Scientist: The target is a DUF4279 domain-containing protein from an unclassified Butyrivibrio, possibly just one domain of it, and the starting design is a 72-residue minibinder.

Target: MKEVLMISGDIVFKIVDNVEIKVDTINGIDPTKLVKRGEIKKFGRESKNLWSHVEHFNNNNEFELHFLEMLTKLCENPENVHQLMETYEYVGITIYIRSDYGQIGWEFSPEMISMIAALGCEVSIDILSGGMVLDN

Starting design: SSKFLNLLTPREQKKAEEATRRALASYDPDLELFAVKFVRSMVEKQIEKKGLPASVKEQMDRFFDTVESLVN

This is the structural model for those sequences.
């Protein structure tokens, strides 16, 4: 029963632009991944510059903990995030959710919702579900 | 094409192919890793369901560990 609700994945804070991204650390968050424009070329197209910080989670509790932590750091000085949003083409959070099962769930607490609203950045959710059904 | 993909049901193969195609088109290594982990999990579940030997699980783990390292 609890396995049906179990999720895993990554929470990613991203900055994307064709121009150089001149960011080292933002509110104590270091990048875990940096991609330069053109470094990845596929299907006749080039990648953009990418600055990202990735937090992995293995279950719903880790999702809640890691997402609250990321939001709290960003909200310590939301003006820094707003300045990035004014400077670069894309600044946002993508939550990648994976499950083997078709019925999955997660929660956004009122605290999370308030912090997302204060940041004003996009929060995108990307889901890959295997579609399995519990026999029991 | 991978020998591990053949363990999947036709529906699972379609999901794996769609996730892979989307990831390869994206220029986003986070999406690539996400797709690889998704496919790995489906293959792992089929190995368990079919009762395949531990040696198959070990081969699968080595393969996906390598692929995850390359896309990460």
């Amino acid at each position: 029963m609890k396995e049906v609700l179990m999720i895993s994945g990554d929470i990613v804070f991203k900055i994307v632009d064709n121009v150089e991204i001149k960011v080292d650390t933002i509110n104590g968050i270091d990048p875990t991944k940096l991609v330069k424009r053109g470094e990845i070329k596929k299907f006749g197209r080039e990648s953009k510059n990418l600055w990202s910080h990735v937090e992995h989670f293995n279950n719903n509790n880790e999702f809640e903990l890691h997402f609250l932590e990321m939001l709290t750091k960003l909200c310590e000085n939301p003006e820094n995030v707003h300045q990035l949003m004014e400077t670069y083409e894309y600044v946002g959070i993508t939550i990648y959710i994976r499950s083997d099962y078709g019925q999955i769930g997660w929660e956004f607490s009122p605290e999370m919702i308030s912090m997302i609203a204060a940041l004003g950045c996009e929060v995108s959710i990307d889901i890959l579900s295997g579609g399995m059904v519990l026999d029991n | 094409s991978s020998k591990f993909l053949n363990l999947l049901t036709p529906r699972e193969q379609k999901k794996a192919e769609e996730a892979t195609r989307r990831a390869l088109a994206s220029y986003d290594p986070d999406l690539e890793l996400f797709a690889v982990k998704f496919v790995r999990s489906m293959v792992e579940k089929q190995i368990e369901k079919k009762g395949l030997p531990a040696s198959v699980k070990e081969q699968m783990d080595r393969f996906f560990d390598t692929v995850e390292s390359l896309v990460n």

How does the binder sit?

Colleague: Its second and third helices and the loop between them lie across the target's strands and neighboring loops. Binder Leu31, Phe34 and Phe38 cover a strip that includes target Tyr96, Arg98 and Leu128. Around them, binder Arg22, Asp28, Asp30, Glu32 and Lys45 form salt bridges to target Asp126, Lys14, Lys33, Lys42 and Asp100, respectively. Every structure here, and every verdict on whether a change strengthens, weakens or maintains binding, comes from computation rather than measurement.

Scientist: Take Phe34 to Leu, in the binder's third helix. The ring touches target Tyr96, Ile97, Arg98, Asp126, Ile127 and Leu128.

Colleague: The modelled interface improves, and this variant becomes the parent sequence, the best so far and the basis for further substitutions. Leu keeps target Tyr96, Ile97, Arg98 and Leu128 but gives up Asp126 and Ile127. Binder Asp28 settles against target Tyr96, while binder Tyr27 leaves target Ser47. Phe may be slightly too bulky here.

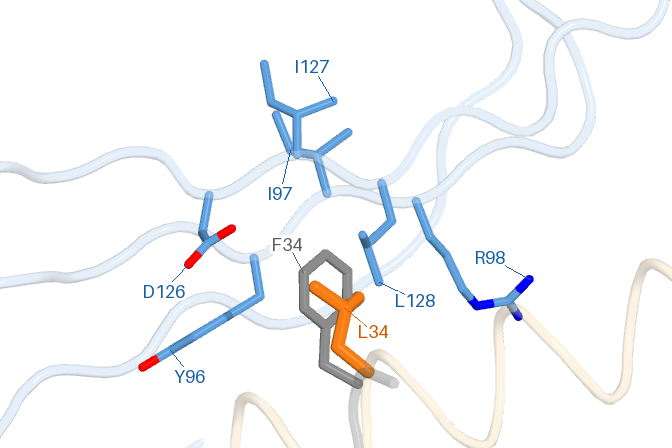
Binder Phe34 to Leu beside target Tyr96, Arg98, Asp126 and Leu128, with the old side chain gray, the new one orange and target residues blue. Dashes in these pictures mark polar contacts in a single prediction; the description keeps to bonds found in a majority of the models.

Scientist: What about Glu32 to Asp together with Phe38 to Leu? In the same helix, Glu32 pairs with target Lys42, and Phe38 rests on target Leu128, Ser129 and Gly130.

Colleague: That is predicted to be severely damaging, so the parent sequence stays. The binder has no reliable placement. Asp shortens the reach toward the lysine and Leu covers less surface than Phe, but this variant cannot separate their effects.

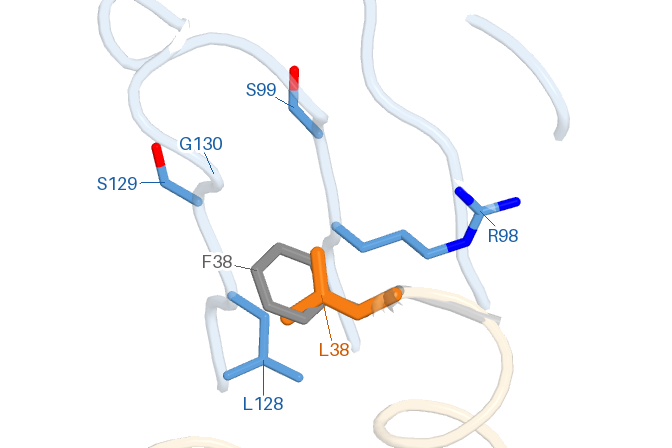
Binder Phe38 to Leu near target Arg98, Leu128, Ser129 and Gly130, with the variant overlaid on the earlier design's pose.

Scientist: And Leu34 to Ile? Leu lies against target Tyr96, Ile97, Arg98 and Leu128.

Colleague: The modelled interface deteriorates sharply, leaving no trustworthy arrangement, and Leu is kept. The two are isomers, so shape is the likely issue. Ile branches at the beta carbon, crowding the helix backbone and putting its bulk in a different place.

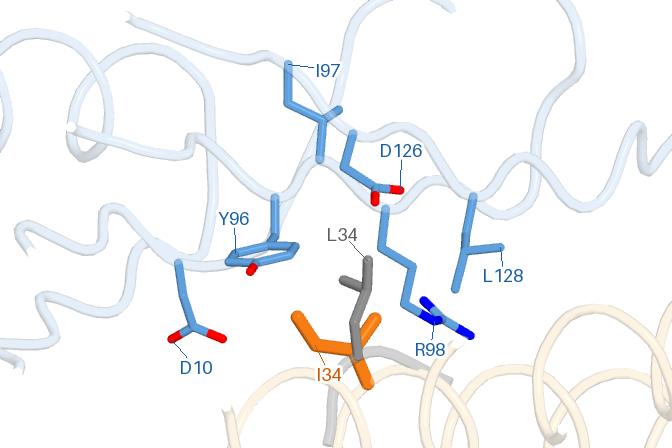
Binder Leu34 to Ile near target Tyr96, Ile97, Arg98 and Leu128.

Scientist: Suppose Leu31 to Ser accompanies Leu34 to Val. Leu31, a helical turn earlier, touches target Tyr96, and Leu34 has the contacts just described.

Colleague: The pair is computed to be highly unfavorable and is dropped. Where the binder sits becomes uncertain. Val is beta-branched like Ile, and Ser removes hydrophobic cover from the tyrosine, so either or both could be responsible.

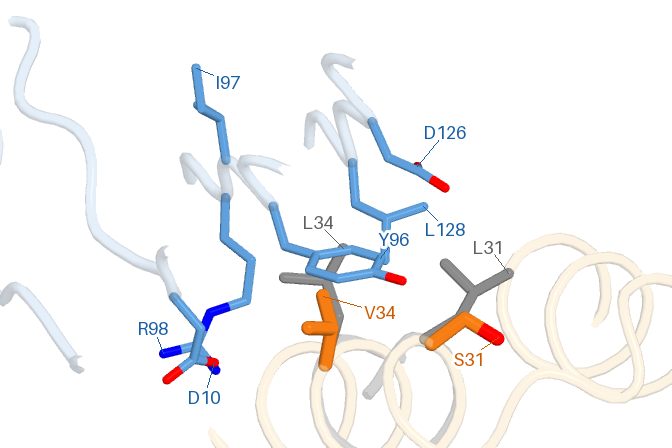
Binder Leu34 to Val and Leu31 to Ser near target Tyr96, Arg98 and Leu128.

Scientist: How about Lys15 to Leu with Leu34 to His? Lys15, in the second helix, touches target Gly130 and hydrogen-bonds to the backbone of target Ser129. Leu34 still spans target Tyr96 to Arg98 and Leu128.

Colleague: This is predicted to be strongly advantageous, and both substitutions enter the parent sequence. Leu15 keeps only the Gly130 contact. His34 preserves the packing and adds hydrogen bonds to target Arg98 and the backbone of target Asp126. Elsewhere, binder Arg11 bonds to the target's Gly130 backbone and binder Asp30 to target Ser52, although binder Asp28 loses its packing against Tyr96 and binder Lys37 nears the like-charged Arg98. A compact polar ring plausibly suits a site with both greasy and polar groups, but neither substitution can take sole credit.

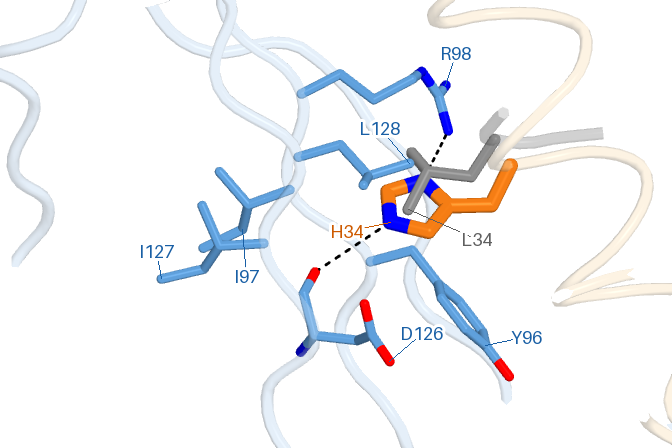
Binder Leu34 to His among target Tyr96, Arg98, Asp126 and Leu128.

Scientist: Consider Lys45 to Arg with Val71 to Ile. In this parent sequence, Lys45 in the third helix leans on target Asp100, and Val71 in the fourth just grazes target Lys33.

Colleague: They are predicted to be tolerated, with no real gain, and are not retained. Arg45 forms a salt bridge with Asp100 and reaches target Met132, while Ile71 makes no lasting contact. A salt bridge at the rim may offer little because water competes for both charges.

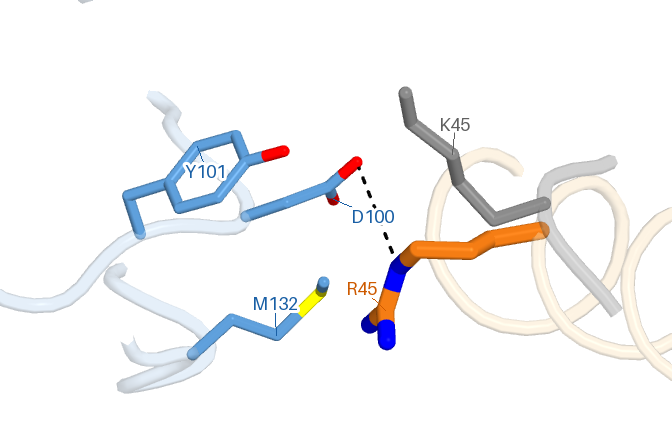
Binder Lys45 to Arg beside target Asp100, Tyr101 and Met132.

Scientist: What happens with Asp28 to Trp? This binder loop residue has a salt bridge to target Lys14 and a hydrogen bond to target Tyr96.

Colleague: It is predicted to be very harmful, so Asp stays. No dependable binding geometry emerges. Trp cannot replace the carboxylate's charge pairing, and its bulk may disturb the turn into the third helix.

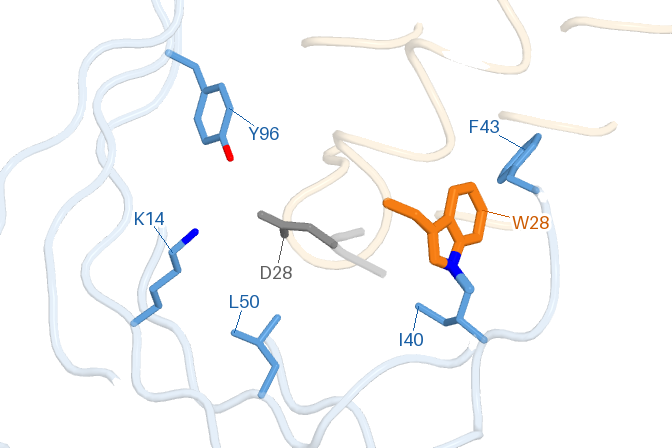
Binder Asp28 to Trp near target Lys14, Ile40, Phe43, Leu50 and Tyr96.

Scientist: And Asp30 to Phe, early in the third helix? Asp30 touches target Val12 and Tyr96, pairs with target Lys33 and hydrogen-bonds to target Ser52.

Colleague: That substitution is predicted to be helpful and joins the parent sequence. The polar bonds disappear, but the ring keeps those neighbors and also reaches target Lys14, Leu50 and Val54. Val12, Leu50, Val54, Tyr96 and the lysines' hydrocarbon stems form a largely nonpolar patch, and covering it probably outweighs the lost salt bridge.

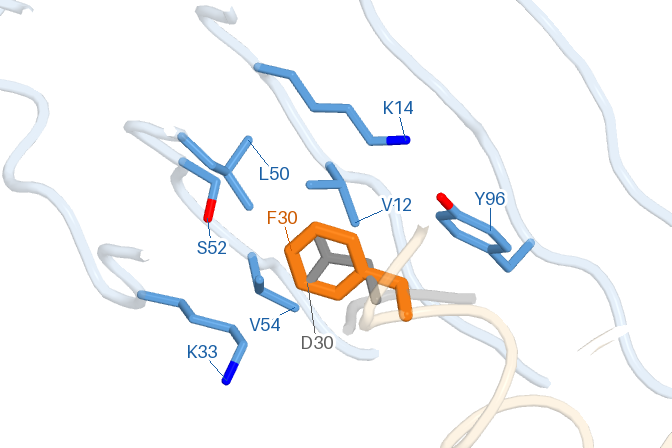
Binder Asp30 to Phe among target Val12, Lys14, Lys33, Leu50, Ser52, Val54 and Tyr96.

Scientist: Next is Ala23 to Tyr, in the second helix. Ala23 hydrogen-bonds through its backbone to target Lys42.

Colleague: Here the modelled interface deteriorates, and Ala is retained. Tyr only brushes Lys42, the backbone bond is gone, and binder Tyr27 no longer lies against that lysine. The larger side chain seems to disrupt the close fit around it.

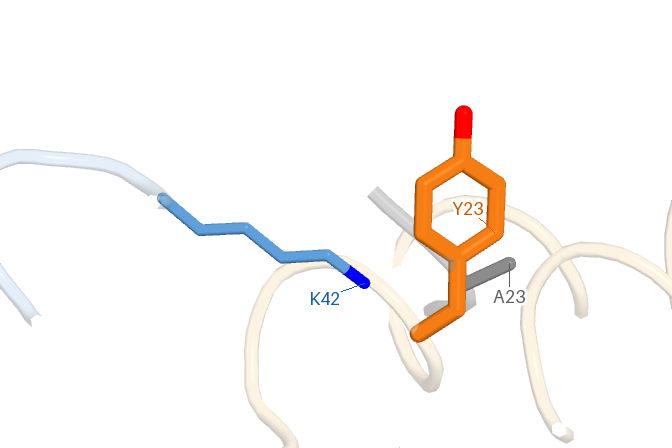
Binder Ala23 to Tyr beside target Lys42.

Scientist: What of Ala19 to Val with Pro29 to Trp? Ala19, in the second helix, meets target Leu128. Pro29 opens the third helix against target Lys33, Ile40 and Leu50.

Colleague: Together they are computed to be very unfavorable and are set aside. The binder cannot be positioned with confidence. Both add bulk at existing contacts, and losing Pro may loosen the start of the helix, but their shares are unknown.

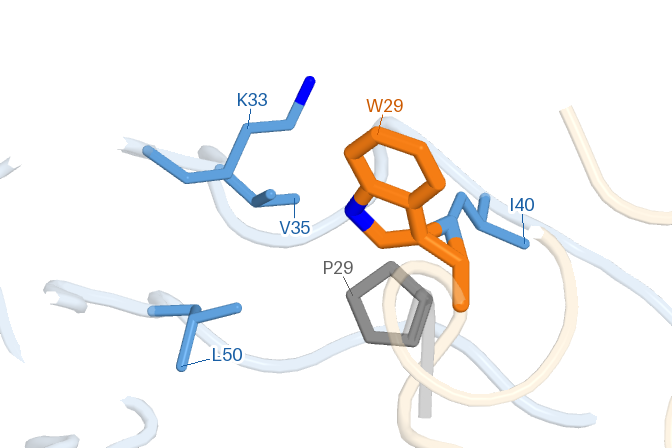
Binder Pro29 to Trp near target Lys33, Val35, Ile40 and Leu50.

Scientist: Take Leu70 to Glu, in the fourth helix. Leu70 has no consistent contact with the target.

Colleague: It is predicted to be harmless but no help, so the parent sequence is unchanged. Glu makes no regular contact either, and the position is probably too remote to matter.

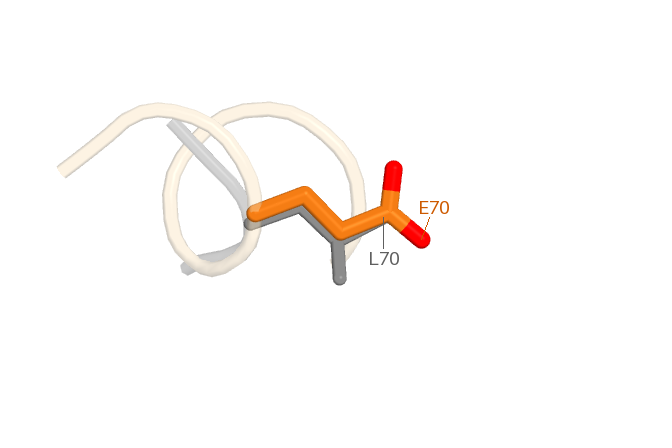
Binder Leu70 to Glu, with no target residue near enough to be drawn.

Scientist: How does Pro29 to Met fare alone? The proline again starts against target Lys33, Ile40 and Leu50.

Colleague: The modelled interface deteriorates greatly, with no convincing placement, and Pro stays. Replacing it is therefore costly even with Ala19 intact. Its compact, rigid ring likely both starts the helix and fits this patch in a way that neither Met nor Trp can.

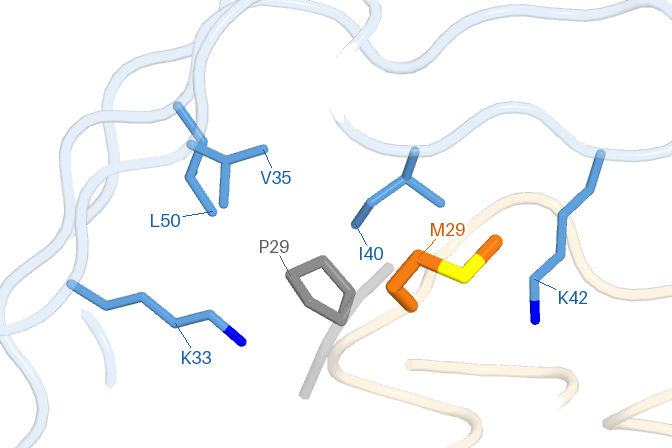
Binder Pro29 to Met near target Lys33, Val35, Ile40, Lys42 and Leu50.

Scientist: And Met42 to Leu? This third-helix residue only skims target Asp100 and Gly130.

Colleague: The predicted effect is neutral, and Met is kept. Leu sits against Asp100, but a hydrophobic side chain presumably gains little from a charged neighbor at the edge.

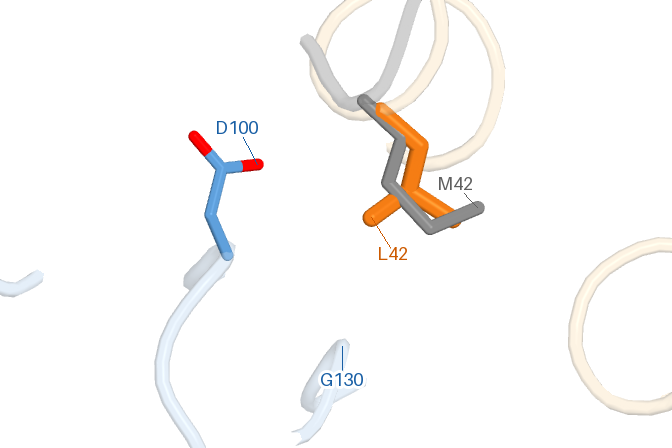
Binder Met42 to Leu beside target Asp100 and Gly130.

Scientist: What about Glu32 to Trp, where Glu has its salt bridge to target Lys42?

Colleague: It is predicted to be tolerated, about level with the parent sequence, and is not carried forward. Trp lies against target Lys42 and Phe43. The salt bridge goes, as do the backbone-mediated hydrogen bonds linking binder Ala23, Ser26 and Tyr27 to Lys42. New packing may roughly offset those losses.

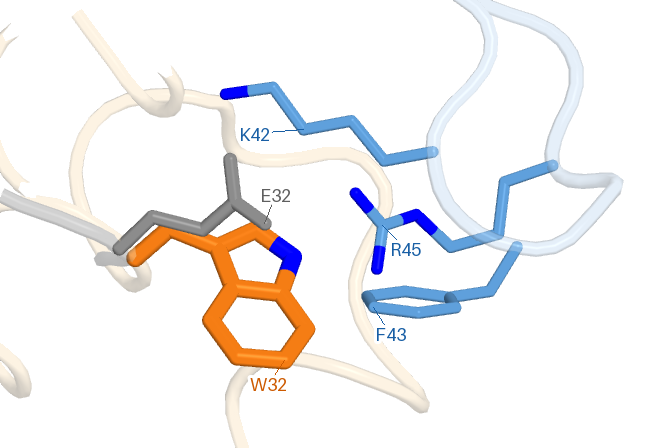
Binder Glu32 to Trp beside target Lys42, Phe43 and Arg45.

Scientist: Consider Phe38 to Leu by itself. The ring now covers target Arg98, Leu128, Ser129 and Gly130.

Colleague: That is predicted to be highly damaging, so Phe remains. Leu holds only Leu128 and Ser129, and the binder appears to shift. Binder Leu24, Leu31 and His34 gain contacts with target Phe43, Asp126 and Gly9, respectively, while binder Ala19, Ala23 and Tyr27 lose theirs with target Leu128, Lys42 and Glu46. The broad ring probably helps seat the helix, and its loss could also explain the earlier result with Glu32 to Asp.

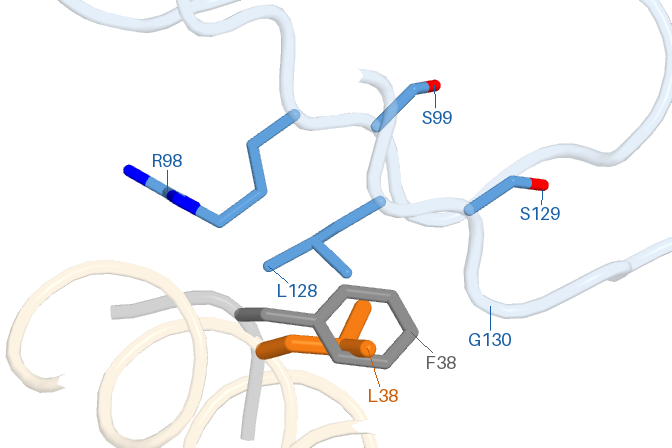
Binder Phe38 to Leu near target Arg98, Leu128, Ser129 and Gly130.

Scientist: And Asp28 to Phe? Asp still pairs with target Lys14 and hydrogen-bonds to target Tyr96.

Colleague: The variant is computed to be strongly unfavorable and is not adopted. Its placement is unresolved, as with Trp. Both results suggest that this position needs a small polar partner for Lys14 and Tyr96, even though nearby position 30 welcomes a ring.

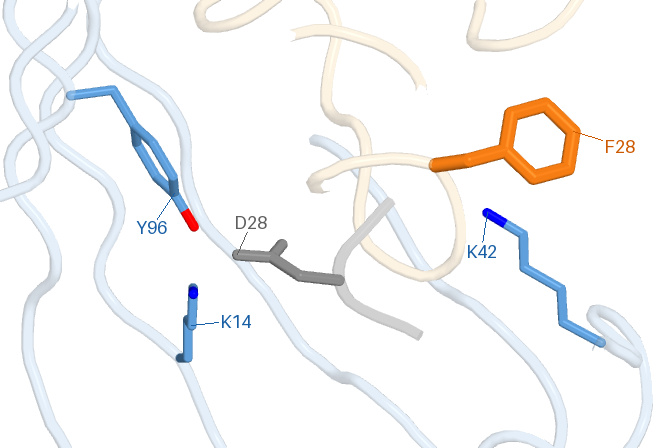
Binder Asp28 to Phe near target Lys14, Lys42 and Tyr96, with the variant overlaid on the earlier design's pose.

Scientist: Which design comes out best overall?

Colleague: The one carrying Lys15 to Leu, Asp30 to Phe and Phe34 to His. It is predicted to be far better than the start, with a confidently modelled interface.

Final design: SSKFLNLLTPREQKLAEEATRRALASYDPFLELHAVKFVRSMVEKQIEKKGLPASVKEQMDRFFDTVESLVN

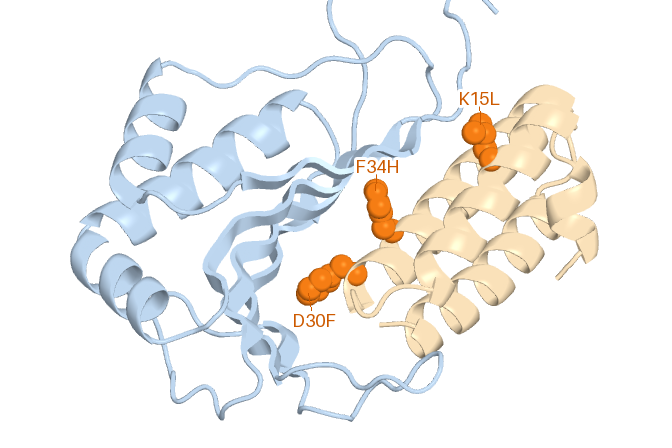
The whole final complex, with the target pale blue, the binder pale orange and the side chains that differ from the start as orange spheres.

Scientist: So what does this target want from a binder?

Colleague: The predictions favor an interface carried by the third helix and the loop before it. Binder position 28 wants Asp for target Lys14 and Tyr96, and position 29 wants Pro against target Ile40 and Leu50. Position 30 prefers Phe to Asp over the patch around target Val12 and Val54, and position 38 needs Phe's breadth between target Arg98 and Gly130. At position 34, Leu outdoes Phe, and the best result comes with His bonding to target Arg98 and Asp126, though its benefit is never separated from that of binder Leu15.

Binder positions 32, 42, 45, 70 and 71 accept some substitutions without computed gain. The predictions argue against bulk at 23, aromatics at 28, replacing Pro29, beta-branching at 34 and shrinking Phe38.